The starting design is an 88-residue helical minibinder that lays its second and third helices across a largely hydrophobic surface of its target, a CHC2-type zinc finger domain-containing protein from Phocaeicola coprophilus.

Target sequence: MPNMYIPENIVNVLHNLDCETVARKFGINIVKHQAHCFMHEDKHPSLAFKNNCWKCFACDKGGDAISLIKEMFNLSFQESCIT

Starting binder: SEEEQEELDKENEKIIKEKLEEAREMLESGEISAKEARAFIKKNVIPLIVKLLISDLDSEALGEAARLMIKINKEAAEEEEEEEEKNN

Predicted starting complex, target first:
Amino acid sequence: MPNMYIPENIVNVLHNLDCETVARKFGINIVKHQAHCFMHEDKHPSLAFKNNCWKCFACDKGGDAISLIKEMFNLSFQESCIT
Amino acid sequence: SEEEQEELDKENEKIIKEKLEEAREMLESGEISAKEARAFIKKNVIPLIVKLLISDLDSEALGEAARLMIKINKEAAEEEEEEEEKNN
């Protein structure tokens, strides 16, 4: 079982979550809509939150709340059945 | 009922903490590899994390899971690089 299964109704709820709130629940310290990136070490905040999206200017990655979860836990929904 | 949901959320939190500790101990002892720890967490912990994330329960378990998984993902990537170096 290489892929995770998430019910579609749960996926829809995740899409509507506030990205900044989700990041805070995972322990990301956000100040003025910015934080240190969790994907690499940096001395200055490179992770920014705007318009219910996140983006790391050092990694050039970003997305919504569900994308944040996928990046943080290295998940994929396209290659497997999601329930 | 809301009371039953709150009890379920707290039970999920407890299970998350227990499963994270299990994964950490097995990884540190060498019983499983980082790739195996990643699969264990994806199968046993992530579904519960999702349920807790959409709940009203404020829990440190979410941060614990995130930090451990970030570390495991990094170690698993290093294992993949080492295997390629040993290829024929």
């Amino acid at each position: 079982m290489p892929n995770m299964y998430i019910p579609e109704n749960i996926v829809n709820v995740l899409h509507n979550l506030d990205c900044e709130t989700v990041a805070r629940k995972f322990g990301i310290n956000i100040v003025k809509h910015q934080a240190h990136c969790f994907m690499h070490e940096d001395k200055h905040p490179s992770l920014a939150f705007k318009n219910n999206c996140w983006k790391c200017f050092a990694c050039d990655k970003g997305g919504d709340a569900i994308s944040l979860i996928k990046e943080m836990f290295n998940l994929s929904f396209q290659e497997s059945c999601i329930t | 009922s809301e009371e039953e949901q709150e009890e379920l959320d707290k039970e999920n939190e407890k299970i998350i903490k227990e499963k994270l500790e299990e994964a950490r101990e097995m990884l540190e002892s060498g019983e499983i590899s980082a790739k195996e720890a990643r699969a264990f967490i994806k199968k046993n912990v992530i579904p519960l994390i999702v349920k807790l994330l959409i709940s009203d329960l404020d829990s440190e378990a979410l941060g614990e899971a995130a930090r451990l998984m970030i570390k495991i993902n990094k170690e698993a990537a290093e294992e993949e690089e080492e295997e390629e170096e040993k290829n024929n």

On helix 2, binder Leu53 nestles among target Leu17, Val22, Lys25, Phe26 and Ile69, while binder Ile46 covers target Met4, Phe73 and Leu75. Helix 3 lies mainly against target Phe26 and Phe73. All structures and effects here come from computer prediction and scoring of the interface, with no experimental check. Edits are always to the binder, and the reference is the best design so far.

## Variant 1: positions 59, 63, 73

Serine 59 to tyrosine, glycine 63 to leucine and asparagine 73 to leucine are together expected to hurt badly. The original residues only graze the target, binder Gly63 beside target Lys25, Phe26 and Gly27. The variant cannot be placed reliably, so crowding there is only a guess.

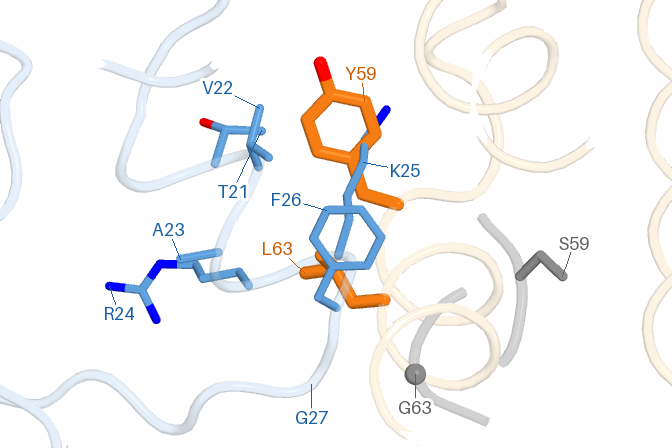
Glycine 63 to leucine and serine 59 to tyrosine on the reference pose, with old side chains gray, new ones orange and target residues, including Lys25 and Phe26, blue. Each close-up shows one of several predicted models, with close polar atoms joined by dashes; the text goes by what most predictions agree on, which may be fewer bonds.

## Variant 2: positions 62, 73

Leucine 62 to lysine with asparagine 73 to isoleucine is strongly disfavored by the calculation. Binder Leu62 rests against target Lys25 and Phe26, so lysine would plausibly trade hydrophobic cover for charge repulsion. No dependable complex emerges to confirm this.

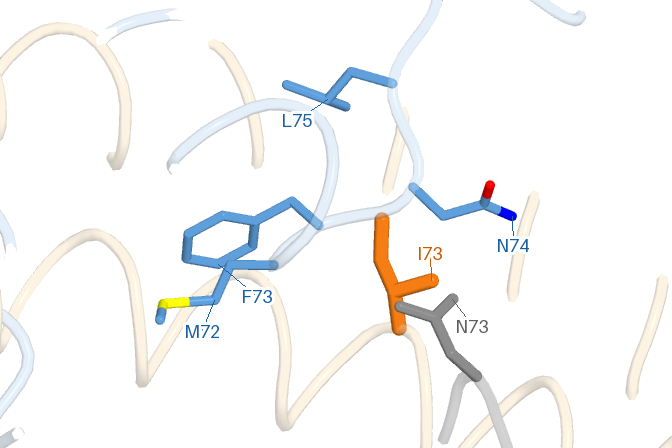
Asparagine 73 to isoleucine on the reference pose, near target Met72, Phe73 and Asn74.

## Variant 3: positions 42, 46

Lysine 42 to isoleucine and isoleucine 46 to serine leave the score essentially unchanged. Binder Ile42 gives up a hydrogen bond to the target Asn74 backbone and meets target Pro2, while the small Ser46 hardly reaches its hydrophobic neighbors. New contacts, such as binder Pro47 against target Met4, may compensate. The reference stays.

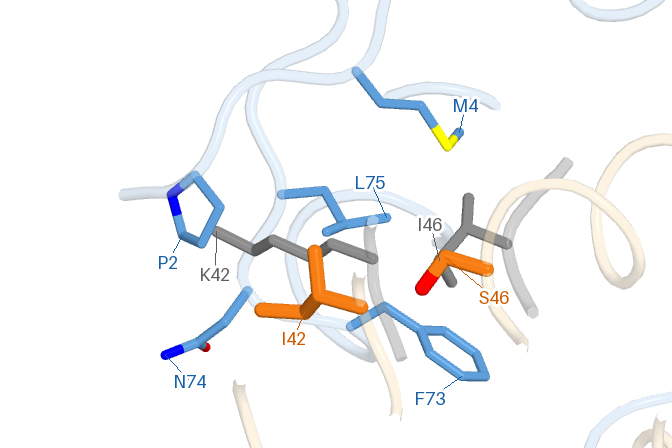
Lysine 42 to isoleucine and isoleucine 46 to serine, with target Pro2, Met4 and Leu75.

## Variant 4: positions 8, 53, 55

Leucine 8 to arginine, leucine 53 to lysine and serine 55 to glutamate are expected to reduce affinity sharply. No trustworthy binding mode results. Putting a charge into the hydrophobic seat of binder Leu53 is the likeliest cause, since binder Leu8 makes no steady contact and Ser55 bonds to target Lys25 through its own backbone.

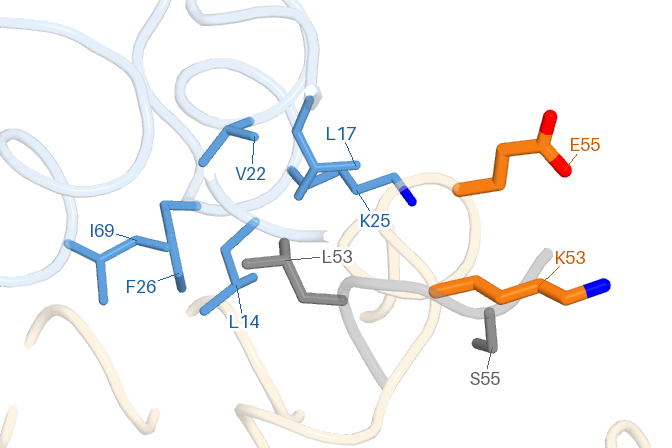
Leucine 53 to lysine and serine 55 to glutamate on the reference pose, by target Val22, Lys25 and Phe26.

## Variant 5: positions 38, 42, 63

Arginine 38 to glutamine, lysine 42 to arginine and glycine 63 to alanine are favored by the calculation, and this becomes the reference. Binder Ala63 touches target Phe26 and forms a backbone-to-backbone hydrogen bond with target Lys25. Its methyl group may both fill a gap and steady the helix, though no edit is isolated. Binder Arg42 swaps the bond to target Asn74 for contact with target Pro2, Gln38 stays peripheral, and binder Asn73 gains a hydrogen bond to the target Met72 backbone.

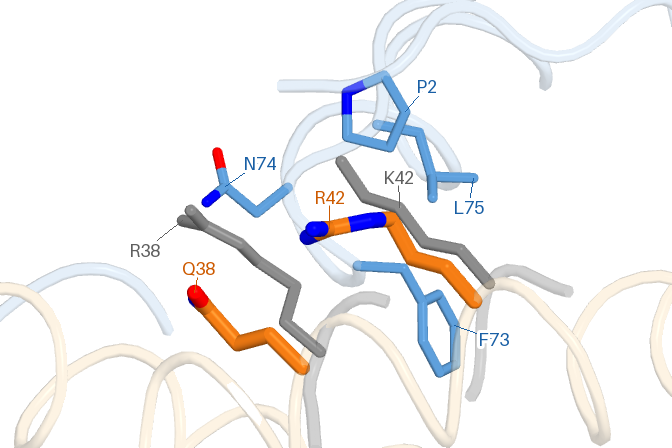
Lysine 42 to arginine and arginine 38 to glutamine, with target Pro2, Asn74 and Leu75.

## Variant 6: positions 52, 63

Leucine 52 to aspartate plus alanine 63 to phenylalanine is far inferior by the score, and the binder's placement becomes uncertain. A rigid ring may not fit where binder Ala63 approaches the target Lys25 backbone. Binder Leu52 only brushes the target, but aspartate could weaken helix 2.

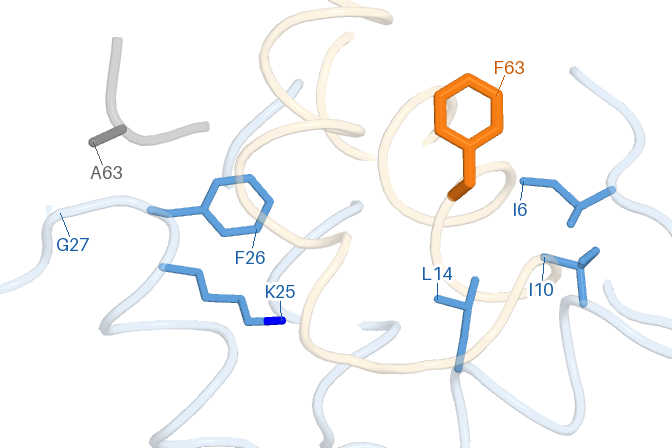
Alanine 63 to phenylalanine on the reference pose, near target Lys25, Phe26 and Gly27.

## Variant 7: positions 42, 63, 69

Arginine 42 to isoleucine, alanine 63 to arginine and methionine 69 to tryptophan are expected to hurt. Binder Ile42 keeps the same partners, but Arg63 loses the backbone bond to target Lys25. Although binder Trp69 hydrogen-bonds to the target Met72 backbone, binder Ile49 and Ala65 lose target Phe73, suggesting that the added bulk loosens nearby packing.

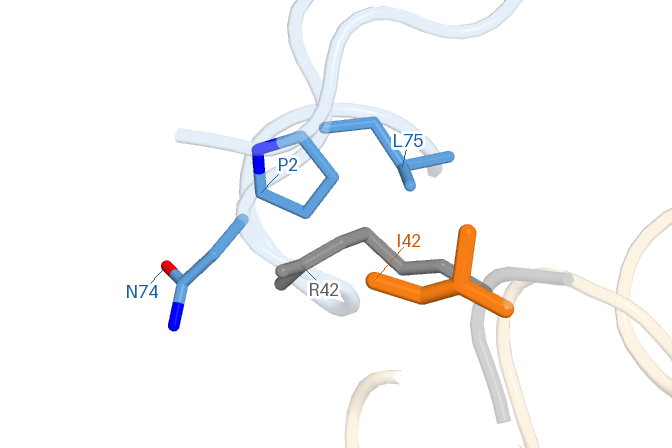
Arginine 42 to isoleucine, with target Pro2, Asn74 and Leu75.

## Variant 8: positions 46, 54, 63

Isoleucine 46 to valine, isoleucine 54 to valine and alanine 63 to glutamine are expected to make little difference, and are not kept. Binder Val46 retains its partners and Val54 adds target Ile10. Backbone bonds to target Lys25 disappear, perhaps offset by new salt bridges to it from binder Asp56 and Asp58.

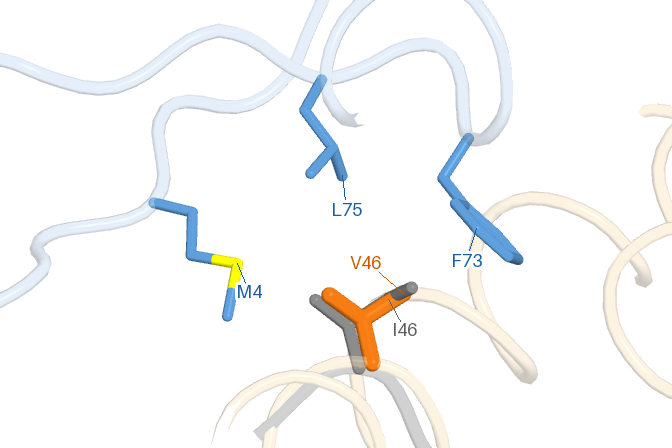
Isoleucine 46 to valine, with target Met4, Phe73 and Leu75.

## Variant 9: positions 46, 50, 85

Isoleucine 46 to methionine, valine 50 to leucine and glutamate 85 to alanine are expected to enhance affinity, and all carry forward. Binder Met46 still covers target Met4, Phe73 and Leu75. Binder Leu50 reaches target Ile6, where valine met Leu14, and binder Leu53 recovers target Leu17 and Val22, lost in variant 5. Longer side chains without beta branching may suit both the helix and this surface. Binder Ala85 makes no steady contact.

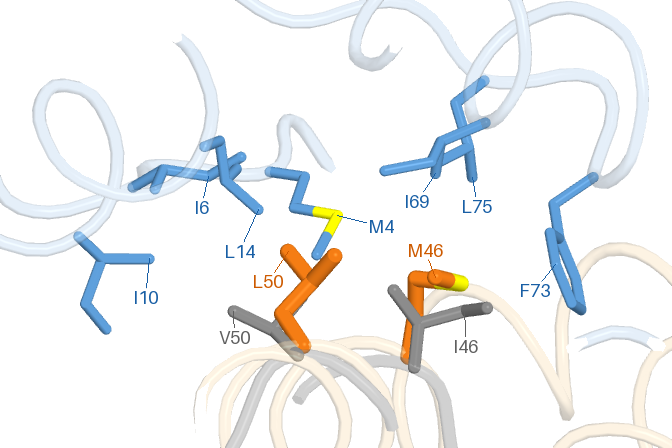
Isoleucine 46 to methionine and valine 50 to leucine, with target Met4, Ile6, Leu14 and Phe73.

## Variant 10: positions 53, 63

Leucine 53 to glutamine with alanine 63 to valine is heavily disfavored by the calculation, leaving no credible arrangement to inspect. Glutamine would bury a polar amide against target Val22 and Phe26, while branched valine might disturb the backbone bond to target Lys25.

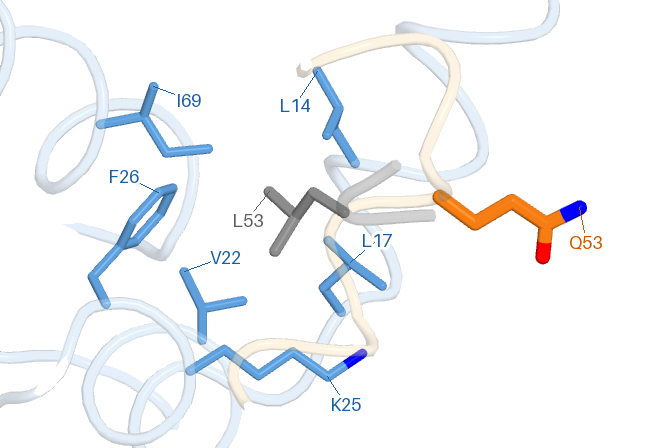
Leucine 53 to glutamine on the reference pose, among target Leu17, Val22 and Phe26.

## Variant 11: positions 47, 62, 66

Proline 47 to isoleucine, leucine 62 to isoleucine and alanine 66 to aspartate give a design far inferior by the score. Its position on the target is unresolved. Aspartate is the main suspect, because binder Ala66 faces nonpolar target Phe26 and Met72, but the other edits also alter packing residues.

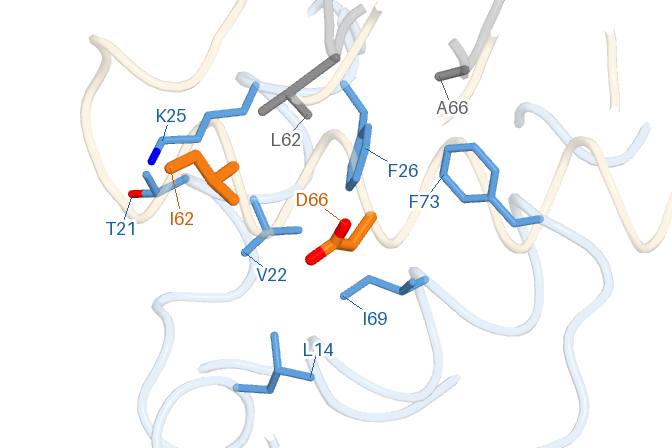
Alanine 66 to aspartate and leucine 62 to isoleucine on the reference pose, near target Lys25, Phe26 and Phe73.

## Variant 12: positions 49, 62, 70

Isoleucine 49 to arginine, leucine 62 to lysine and isoleucine 70 to aspartate are expected to reduce affinity greatly. Between them, the original side chains cover target Phe26, Phe38 and Phe73. Charged replacements would probably be costly to bury there, although the predicted complex is too uncertain to read.

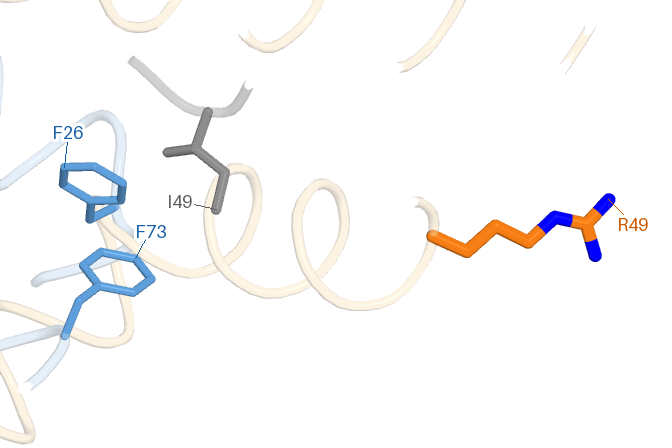
Isoleucine 49 to arginine on the reference pose, beside target Phe26 and Phe73.

## Variant 13: positions 45, 54

Valine 45 to alanine with isoleucine 54 to leucine is superior by the score and becomes the reference. Binder Ile54 meets only target Val13, whereas Leu54 spans target Ile10, Val13 and Leu17. That broader hydrophobic cover is a plausible cause, though binder Ala45 could contribute without steady target contact. Binder Arg42 also gains target Asn3, while Leu53 loses target Ile69.

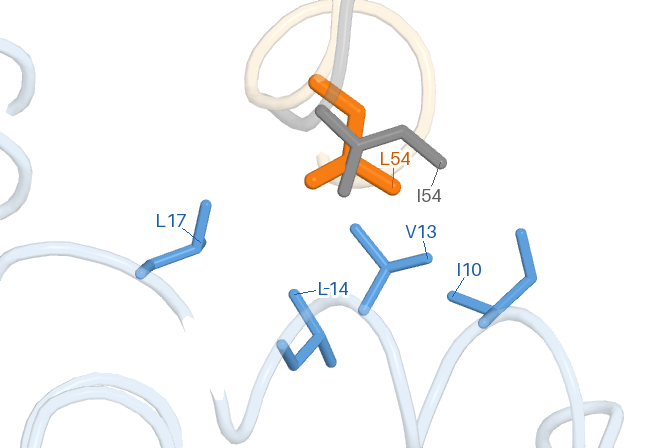
Isoleucine 54 to leucine, with target Ile10, Val13 and Leu17.

## Variant 14: positions 46, 54, 74

Methionine 46 to phenylalanine, leucine 54 to isoleucine and lysine 74 to arginine are disfavored by the calculation. Binder Phe46 adds target Ile69, and Arg74 preserves a salt bridge to target Glu41. However, binder Ile54 trades target Ile10 and Leu17 for Leu14, which binder Leu50 releases. Thinner cover here may outweigh the gain.

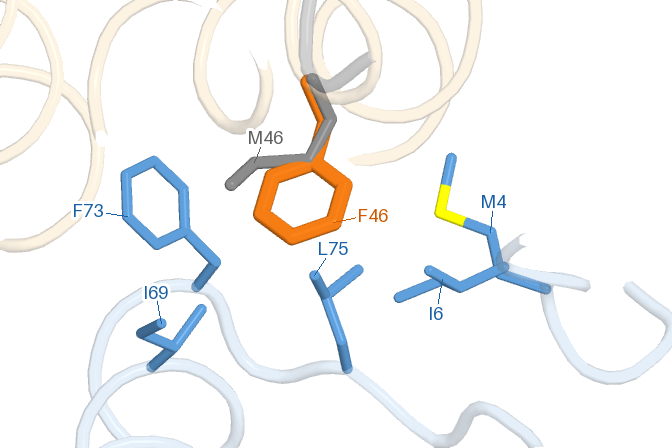
Methionine 46 to phenylalanine, with target Met4, Ile69 and Phe73.

## Variant 15: positions 42, 50, 73

Arginine 42 to lysine, leucine 50 to isoleucine and asparagine 73 to glutamate are expected to hurt considerably. Binder Lys42 regains the bond to target Asn74, but Ile50 shifts from target Leu14 toward Met4. Target Met72 loses both its hydrogen bond from binder Asn73 and its contact with binder Ala66, which suggests a less well seated helix 3.

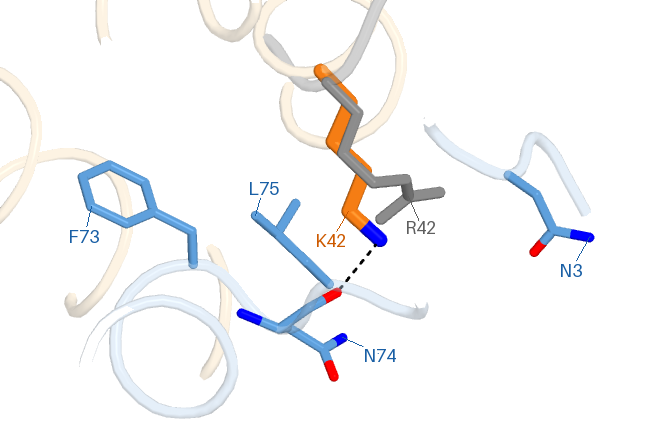
Arginine 42 to lysine, with target Asn3, Asn74 and Leu75.

## Variant 16: positions 42, 55, 65

With arginine 42 to glutamine, serine 55 to alanine and alanine 65 to arginine, the design is markedly inferior by the score. It finds no convincing fit. Binder Ala65 sits against target Phe73, probably leaving little room for a long, charged side chain. The contacts of binder Arg42 with target Asn3 and Leu75 may also suffer.

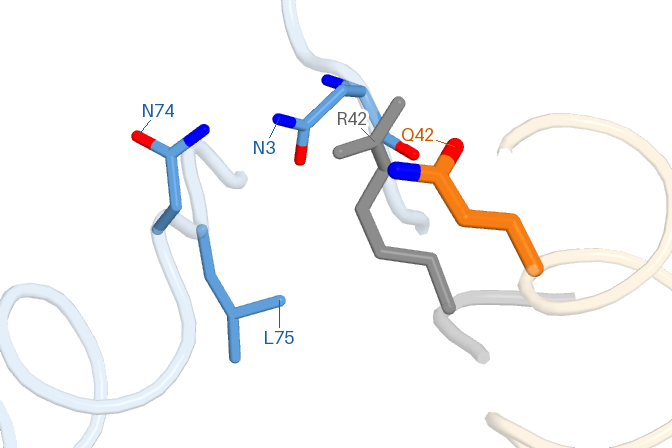
Arginine 42 to glutamine on the reference pose, near target Asn3 and Leu75.

## Variant 17: positions 46, 62, 65

Methionine 46 to phenylalanine, leucine 62 to valine and alanine 65 to proline are strongly disfavored by the calculation. Binder Phe46 exchanges target Met4 for Tyr5, Ile6 and Ile69, and binder Val62 keeps its partners. Binder Pro65 scarcely meets target Phe73, and Ile49 loses target Phe26. Lacking a backbone amide hydrogen, proline may distort helix 3.

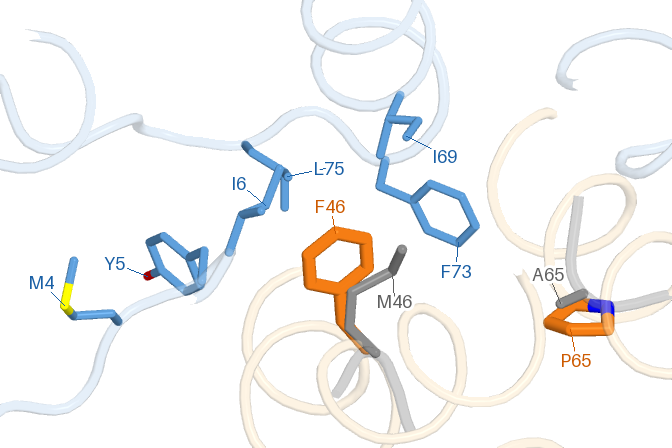
Methionine 46 to phenylalanine and alanine 65 to proline, with target Tyr5, Ile6 and Phe73.

## Variant 18: positions 38, 62, 70

Glutamine 38 to asparagine, leucine 62 to phenylalanine and isoleucine 70 to tryptophan are expected to reduce affinity steeply. Binder Leu62 and Ile70 lie against target Phe26 and Phe38 respectively. Large rings may overfill these sites despite being hydrophobic, but no reliable structure shows it.

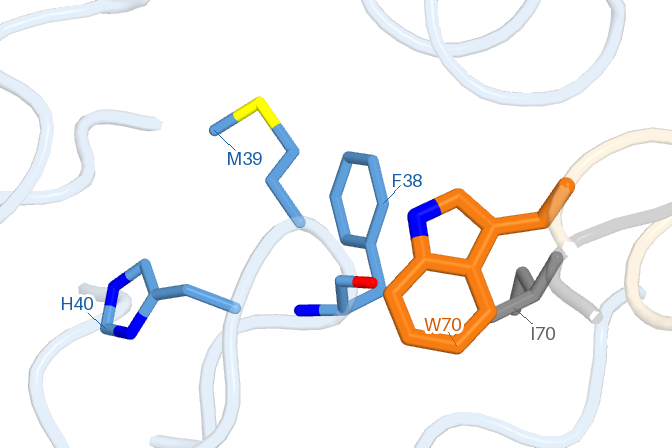
Isoleucine 70 to tryptophan, with target Phe38, Met39 and His40.

## Variant 19: positions 38, 47, 53

Glutamine 38 to asparagine, proline 47 to arginine and leucine 53 to tyrosine are expected to hurt severely, with no well-defined complex. Tyrosine may be too large for the hollow by target Val22 and Phe26, and arginine brings charge to where binder Pro47 meets target Met4.

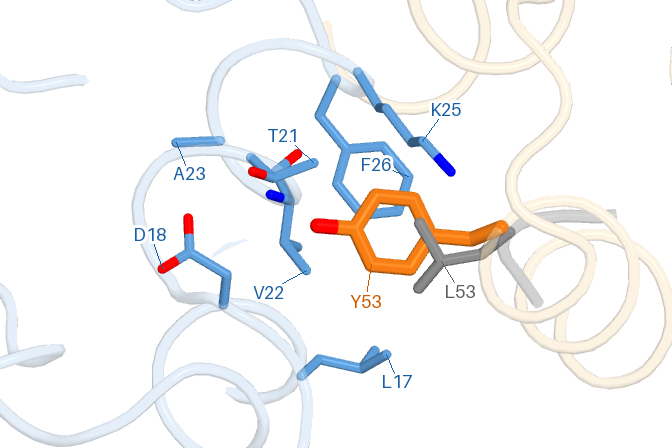
Leucine 53 to tyrosine on the reference pose, among target Leu17, Val22 and Phe26.

## What this target wants

The best design is variant 13, which also carries the edits of variants 5 and 9. It is far superior to the start by the score, and its interface is predicted with confidence.

Final binder: SEEEQEELDKENEKIIKEKLEEAREMLESGEISAKEAQAFIRKNAMPLILKLLLSDLDSEALAEAARLMIKINKEAAEEEEEEEAKNN

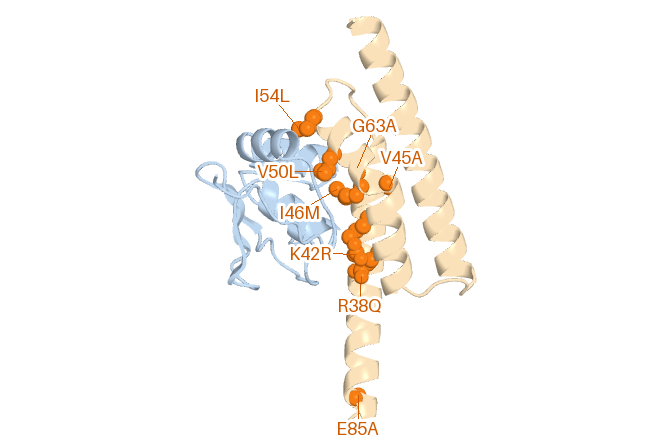
The final complex, with the target pale blue, the binder pale orange and side chains that differ from the start as orange spheres.

The predictions favor an aliphatic face on binder helix 2, with Leu53 against target Leu17, Val22 and Phe26, and Ile49 bridging target Phe26 and Phe73. Leucines at binder positions 50 and 54 extend the cover across target Ile6, Ile10, Val13 and Leu14. Methionine suits binder position 46, though smaller residues are tolerated in some combinations.

On helix 3, they favor alanines at binder positions 63, 65 and 66, close to target Lys25, Phe26 and Phe73, flanked by binder Leu62, Met69 and Ile70. Polar contacts complete the edge: binder Asn73 bonds to the target Met72 backbone, and binder Lys74 pairs with target Glu41.

The predictions argue against replacing binder Leu53, putting charge into the hydrophobic face, swapping its packing residues for aromatic rings, or placing proline within helix 3. Because every variant combines edits, each single-position preference remains an inference.